Substitutions at a nanobody interface with Cse2/CasB

How does a binder hold on to a surface that offers so few large hydrophobic side chains? That was the problem posed by this site on Cse2/CasB, a type I-E CRISPR-associated protein from Alphaproteobacteria. Its helices presented glycines and alanines among a few larger residues, and its loops offered polar side chains and backbone in need of hydrogen-bond partners.

The target sequence was: MNDDPASPGAVILGWWGQNIGLRDSGAARALAARLRRNTDVEILCEAPVQELAPKLGLNSAGNARRLLRLVRVLAEFRDNSAESFAHRLGGSDPVLSPARFQRLLRADGDELTTALIRAARMLGPVETRRCNIARLGQDLLYWNDTTRMRWSFDYFHAPQPEAPQPIATETPA

The starting nanobody was: QLQLVESGGGLVQAGGSMRLSCAASRNIFIVEAGWHRQAPGKQRELVAKIFFENTSYADSVKGRFTISRDNTKNTVYLQMNSLKVEDTAVYYCAAIFINNTDFYWGQGTQVTVSS

Predicted complex (target, then binder):
């Protein structure tokens, strides 16, 4: 019996996958396009958005800005992968310059949402954009100094657990 | 501790079939699972992915490989048909569980396709 509570990130990943991340679904492509382009009120009228809100405790007008940021930013991605968004932006040849990344981390409100969307678009055409959706969703839900510090280490590619490497042959040099 | 355990690899002749299994060590719902492979001298590549009932495949295996899952056993499968020598690799399963945000990885299982 599975009694473990769902993490907020896993809830968000499930929702994203069912509504946005279906690569061969015209309905998913259409919803994602509306979430990227439509007004706040139009997005809040989307049934999938209203279905997500109570699962995250965001089903009130006072939480509308957090909900809108979440769904707008998630709509910029078409695939789920192991690397965090900050990891994808950074590295030795970064997609987003360190100065622009620092500015993103200091942004709040609508400025933060705009900065996140612009950063996602720098990864390339929407069909090629991927990151760890569960982590992104959870980080956006709890955007605080601890999250910003983690994003900083991710951006500079601090070591993370990696997949196991193939076992070497038994004939050493 | 929560682990993924692969089984089913080995040696098979070209044109043959093989089924890989990946089981979670605890009864926790798998949100997304996938199989990756790494051939000698190549980068690791995603082969197949399942997200609820939605599946996707690398072009090189589409039509030959099928990913599936049995939620009652917390197990993910990769059915590999019409195997080619080029499919020779170590195959790794990866999953995201409902209670976490990170991918968990198995240790890998060798698949060798002989001509």
């Amino acid at each position: 019996m599975n009694d473990d509570p769902a993490s907020p990130g896993a809830v968000i990943l499930g929702w994203w996958g069912q509504n946005i991340g279906l690569r061969d679904s015209g309905a998913a492509r259409a919803l994602a396009a509306r979430l990227r382009r439509n007004t706040d009120v139009e997005i809040l009228c989307e049934a999938p958005v209203q279905e997500l809100a109570p699962k995250l405790g965001l089903n009130s007008a006072g939480n509308a800005r957090r909900l809108l940021r979440l769904v707008r930013v998630l709509a910029e991605f078409r695939d789920n992968s192991a690397e965090s968004f900050a990891h994808r932006l950074g590295g030795s040849d970064p997609v987003l310059s360190p100065a622009r990344f620092q500015r993103l981390l200091r942004a709040d409100g609508d400025e933060l949402t705009t900065a996140l969307i612009r950063a996602a678009r720098m990864l390339g055409p929407v069909e090629t954009r991927r990151c760890n959706i569960a982590r992104l969703g959870q980080d956006l839900l709890y955007w605080n100094d601890t999250t910003r510090m983690r994003w900083s280490f991710d951006y500079f590619h601090a070591p993370q657990p990696e997949a196991p490497q193939p076992i070497a042959t038994e004939t050493p040099a | 501790q929560l682990q993924l355990v692969e089984s089913g690899g080995g040696l098979v002749q070209a044109g043959g079939s093989m089924r890989l299994s990946c089981a979670a060590s605890r009864n926790i719902f798998i949100v997304e699972a996938g199989w990756h492979r790494q051939a000698p001298g190549k980068q690791r590549e995603l082969v197949a992915k399942i997200f609820f009932e939605n599946t996707s495949y690398a072009d090189s295996v589409k039509g030959r490989f099928t990913i599936s899952r049995d939620n009652t056993k917390n197990t993910v499968y990769l059915q590999m048909n019409s195997l080619k020598v080029e499919d020779t690799a170590v195959y790794y399963c990866a999953a995201i569980f409902i209670n976490n945000t990170d991918f968990y990885w198995g240790q890998g299982t060798q698949v060798t396709v002989s001509s």

All structures and outcomes here came from a structural model, so they are plausible predictions that no experiment has checked. Residues are numbered sequentially along each chain, not by an antibody scheme. Each variant was made from, and compared with, the best design so far, called the working design.

1. The first variant changed F to Y at position 103 in CDR3, where the ring lay against the target's loop residues N80, S81 and A82. It came out behind in the prediction. The model could not place it reliably, leaving unclear why one added hydroxyl mattered.

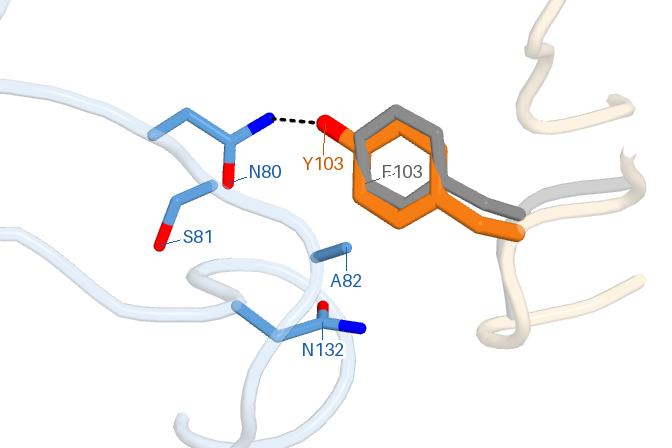
F to Y at position 103, with the old side chain in gray, the new one in orange and target residues N80, S81, A82 and N132 in blue. In every panel, a dashed line is a polar contact in that particular model; the text goes by what most predictions agree on, which may be fewer bonds.

2. Next, I to L at position 98 came with F to P at position 103. In CDR3, I98 had touched the target's A6 and shared a backbone hydrogen bond with its S7, while F103 covered the N80 loop. Predicted binding was reduced, and no dependable structure emerged. Proline removes the aromatic ring and constrains the backbone, but either substitution could have been responsible.

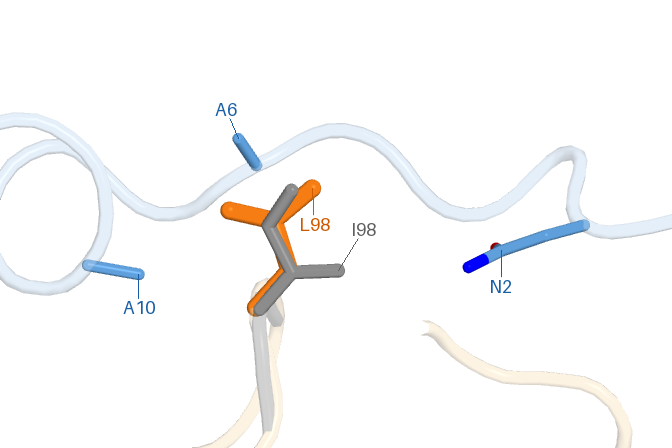
I to L at position 98, overlaid on the earlier pose, with target residues N2, A6 and A10.

3. Also in CDR3, N to L at position 100 replaced a residue whose backbone hydrogen-bonded to the target's S7. The substitution was predicted to be harmless, though it was not kept. Leucine only grazed the target's S7 and A10. Elsewhere, binder N27 gained a backbone hydrogen bond to target N2, and binder W105 left target A163. Small gains and losses may have cancelled.

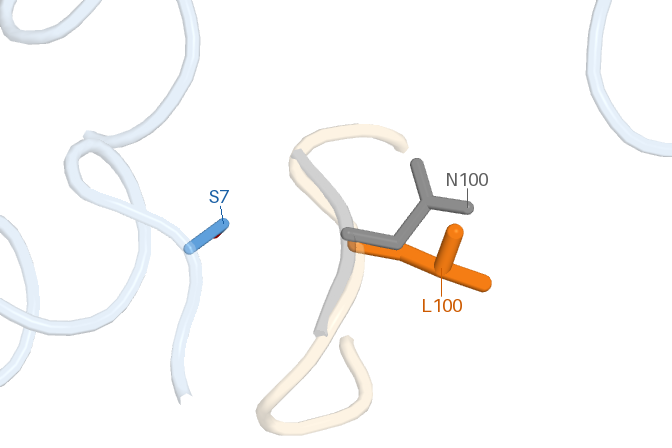
N to L at position 100, with target residue S7.

4. In CDR2, F to S at position 52 removed a ring that rested on the target's G14 and Q18. Predicted binding was essentially unchanged, and F52 stayed. Serine made no lasting contact, which suggested that the ring's packing contributed little.

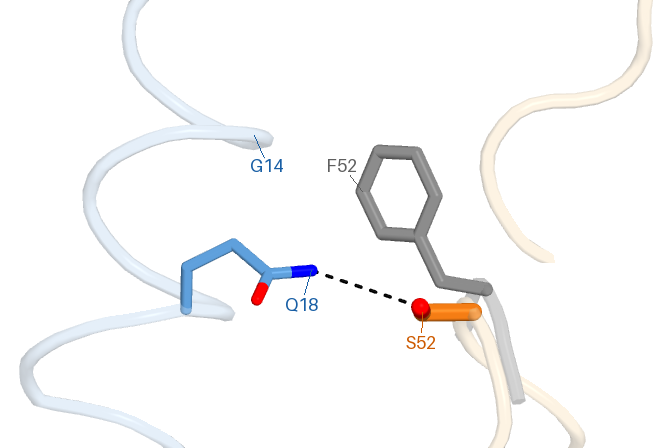
F to S at position 52, with target residues G14 and Q18.

5. Back in CDR3 came T to D at position 101. Threonine had nestled against the target's helical residues G9, A134, R135 and Q138, with a backbone hydrogen bond to N132. This substitution was expected to hurt. The variant's placement was uncertain, but confining a carboxylate there may have cost more in lost hydration than the nearby arginine could repay.

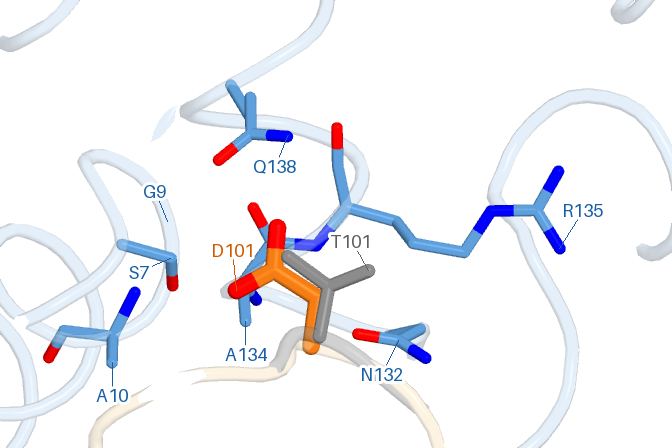
T to D at position 101, overlaid on the earlier pose, with target residues including G9, N132, A134, R135 and Q138.

6. With F to L at position 103, a branched hydrocarbon replaced the ring on the target's N80, S81 and A82. The change was predicted to be harmful. No contacts could be trusted, but hydrophobicity alone seemed insufficient, perhaps because the loop suited a broad, flat face.

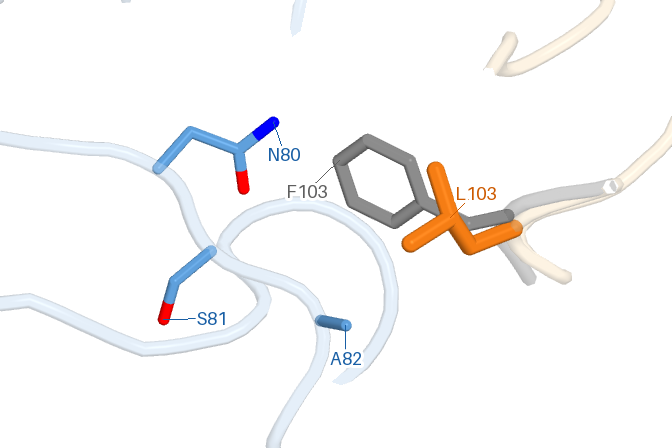
F to L at position 103, overlaid on the earlier pose, with target residues N80, S81 and A82.

7. Changing T to I at position 101 kept a branched side chain beside the target's G9, A134, R135 and Q138, while trading the hydroxyl for an ethyl group. This variant came out behind in the prediction, so the starting nanobody remained the working design. Without a reliable structure, extra bulk and lost polarity were both possible causes.

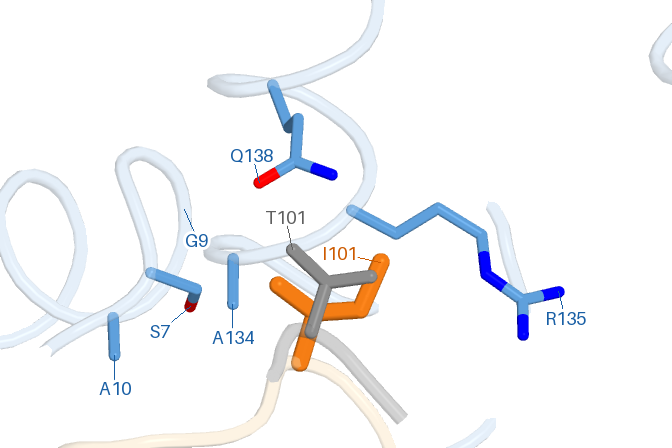
T to I at position 101, with target residues including G9, A134, R135 and Q138.

8. In CDR1, E to W at position 32 replaced a carboxylate that hydrogen-bonded to the target's N80. Predicted binding was greatly improved, and this became the working design. Tryptophan packed against N80, binder F103 reached target N132, and binder N99 lost its hydrogen bond to target D4. A broad, neutral ring probably fitted this loop better than a negative charge, particularly with the target's acidic D79 next to N80.

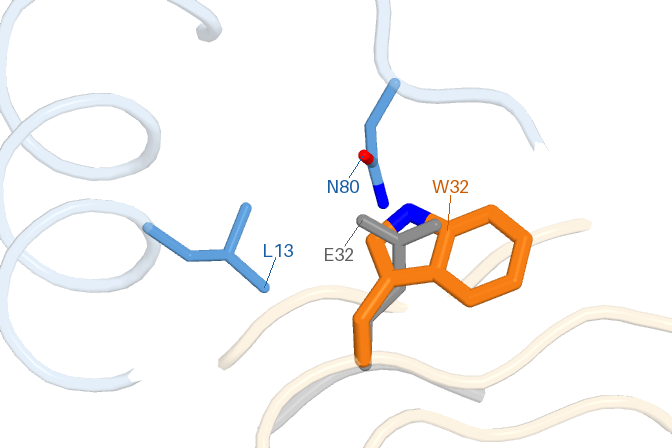
E to W at position 32, with target residues L13 and N80.

9. Two CDR3 substitutions followed, F to W at position 97 and F to V at position 103. F97 had only brushed the target's A10, whereas F103 now touched its N80, S81, A82 and N132. The pair was predicted to be severely damaging and gave no trustworthy arrangement. Losing F103 was a likely cause given the earlier variants, although the larger ring at 97 was never tested alone.

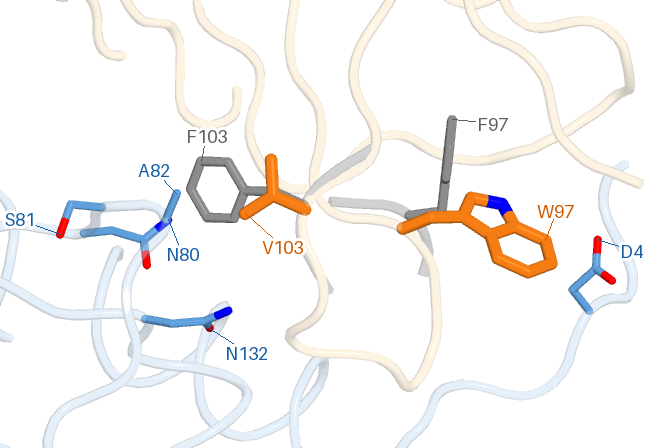
F to W at position 97 and F to V at position 103, overlaid on the earlier pose, with target residues D4, N80, S81, A82 and N132.

10. Another variant combined W to Y at position 32, against the target's N80, with I to L at position 96, a CDR3 contact for the target's L13. It came out far behind in the prediction, with its position unresolved. Both substitutions preserved chemical class, so exact shape may have mattered at one or both sites.

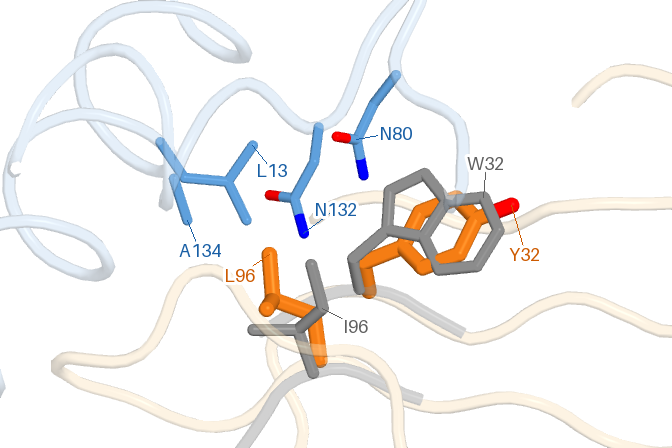
W to Y at position 32 and I to L at position 96, overlaid on the earlier pose, with target residues L13, N80, N132 and A134.

11. Then F to T at position 51 was paired with T to M at position 101. F51, in CDR2, had lain along the target's L13, G14 and G17, while T101 had added a hydrogen bond with target R135 to its earlier contacts. Predicted binding was sharply reduced, and the model offered no reliable complex. Crowding at 101, lost hydrophobic packing at 51, or both could have explained it.

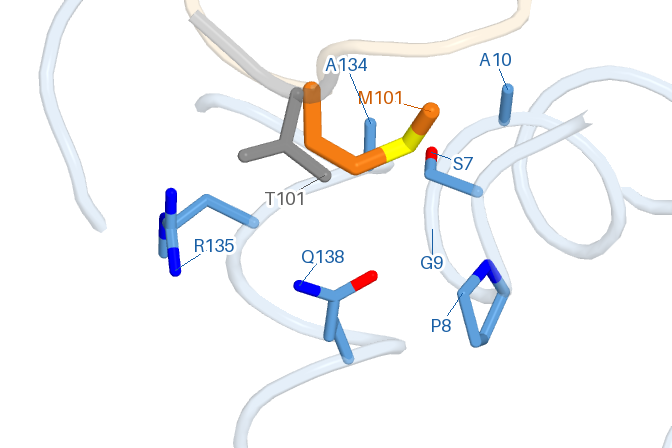
T to M at position 101, overlaid on the earlier pose, with target residues including G9, A134, R135 and Q138.

12. On its own, F to L at position 51 put a smaller hydrophobic side chain where the ring had met the target's L13, G14 and G17. This was predicted to be advantageous and joined W32 in the working design. Leucine retained only the contact with G17, so the contacts did not explain the gain. Perhaps less bulk let the binder settle more comfortably against the helix.

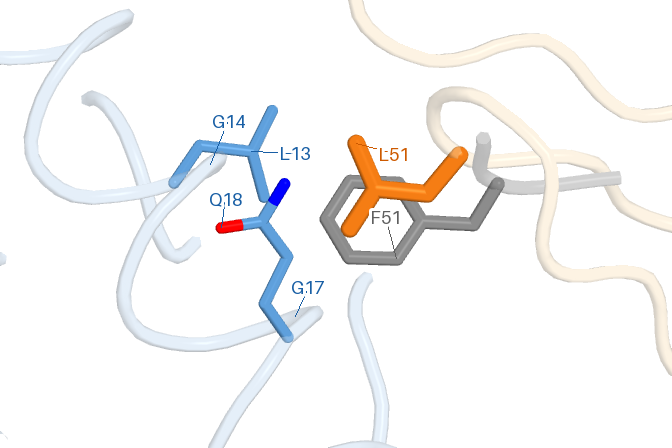
F to L at position 51, with target residues L13, G14, G17 and Q18.

13. The substitution T to S at position 101 removed a methyl group from the residue lodged among the target's G9, A134, R135 and Q138. It was predicted to be tolerated, and T101 was retained. Serine lost the G9 contact and the R135 hydrogen bond, but kept the other contacts and hydrogen-bonded to Q138. Binder N99 also left target D4. A small side chain with a hydroxyl appeared to suffice.

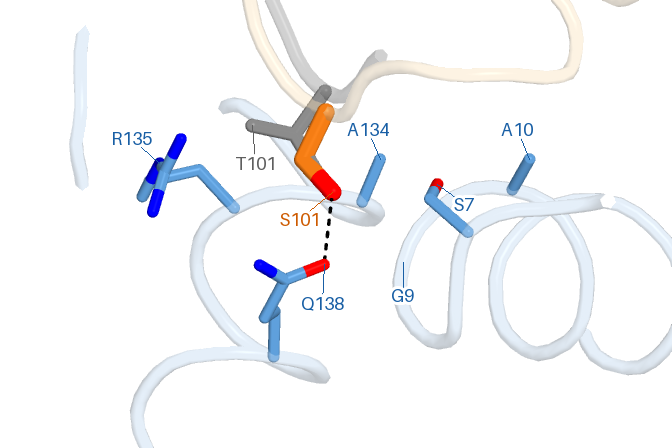
T to S at position 101, with target residues including G9, A134, R135 and Q138.

14. Next door, D to K at position 102 reversed the charge of a residue that formed a salt bridge with the target's R135. Predicted binding was about the same, and D102 stayed. Lysine found no stable partner, T101 lost its hydrogen bond to R135, and F103 slipped off target N80. However, binder K49 no longer sat near the target's positive R23, and that relief may have offset the losses.

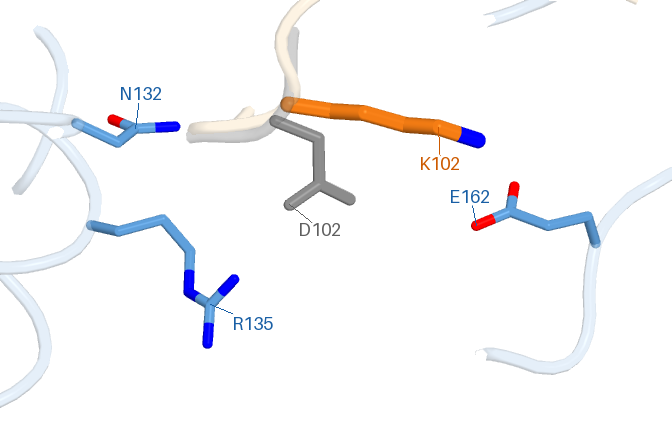
D to K at position 102, with target residues N132, R135 and E162.

15. With W32 and L51 now present, F to Y at position 103 was tried again on the ring touching the target's N80, S81, A82 and N132. It was expected to hurt. Tyrosine hydrogen-bonded to N80 and the S81 backbone but packed only against S81 and A82, and binder W32 lost contact with N80. The new bonds apparently did not repay the lost packing, even with binder K49 again clear of target R23.

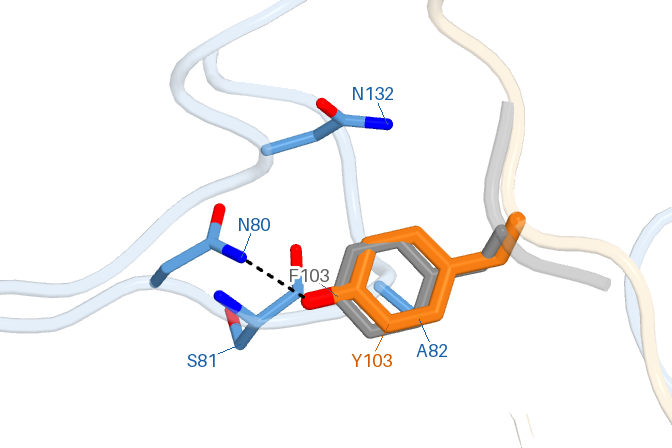
F to Y at position 103, with target residues N80, S81, A82 and N132.

16. Changing W to E at position 32 restored the starting residue in place of the ring on the target's N80. The variant came out far behind in the prediction. Glutamate both touched and hydrogen-bonded to N80, but the binder shifted, separating its F103 from target N132, W105 from target P164 and K49 from target R23. Tryptophan therefore seemed to help seat the wider interface.

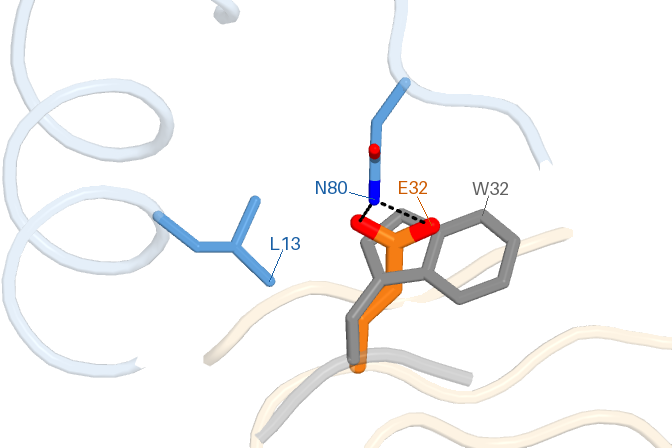
W to E at position 32, with target residues L13 and N80.

17. This variant joined F to S at position 29 with N to G at position 100. F29, in CDR1, had no persistent target contact, and N100 hydrogen-bonded through its backbone to the target's S7. The pair was predicted to be helpful and was carried forward. Serine also stayed off the target and glycine kept the bond, while binder F52 and T101 lost contact with target Q18 and G9, respectively. These contacts did not account for the gain, which might have come from a more adaptable CDR3 backbone, an altered CDR1, or both.

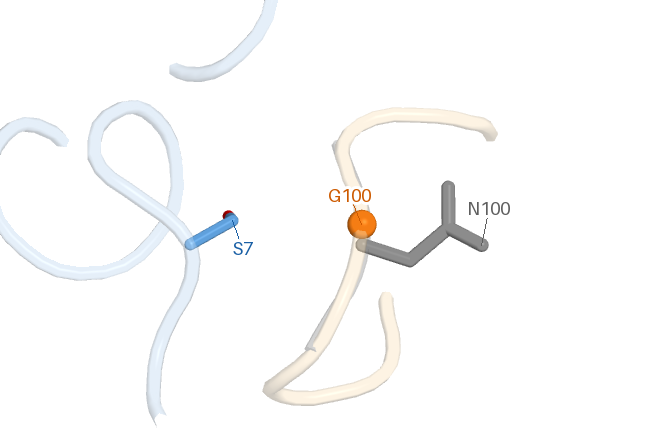
N to G at position 100, with target residue S7.

That last variant was the best overall and came out far ahead of the start in the prediction. It carried F to S at position 29, E to W at position 32, F to L at position 51 and N to G at position 100, and its interface was modelled with confidence.

Its sequence was: QLQLVESGGGLVQAGGSMRLSCAASRNISIVWAGWHRQAPGKQRELVAKILFENTSYADSVKGRFTISRDNTKNTVYLQMNSLKVEDTAVYYCAAIFINGTDFYWGQGTQVTVSS

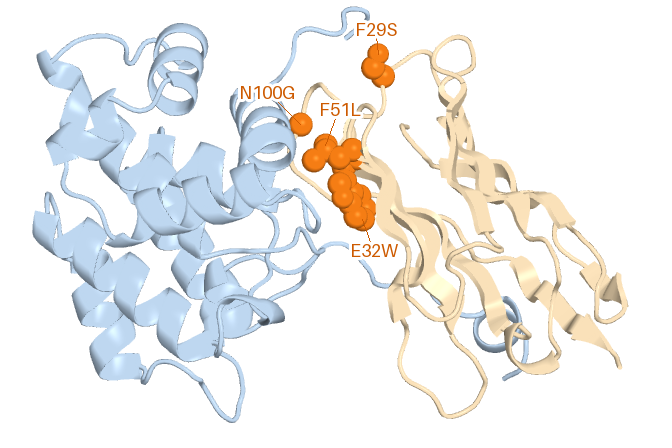
The whole final complex, with the target in pale blue, the binder in pale orange and side chains that differ from the start as orange spheres.

So what did this target want from a binder? The predictions favored two aromatic faces against the target's N80 loop, tryptophan at binder position 32 and phenylalanine at 103. Against the helices, they favored leucine over phenylalanine at 51, and a small hydroxyl-bearing residue, threonine or serine, at 101. Backbone hydrogen bonds from positions 98, 100 and 101 and a salt bridge from binder K49 to target D79 accompanied that packing. Positions 52, 100 and 102 were more forgiving, and S29 and G100 were supported only as a pair.

The predictions argued against glutamate at 32, aspartate or a bulkier hydrophobic residue at 101, and every replacement tried at 103, even tyrosine. Around the target's N80 loop, they favored preserving well-fitted packing over trading it for hydrogen bonds.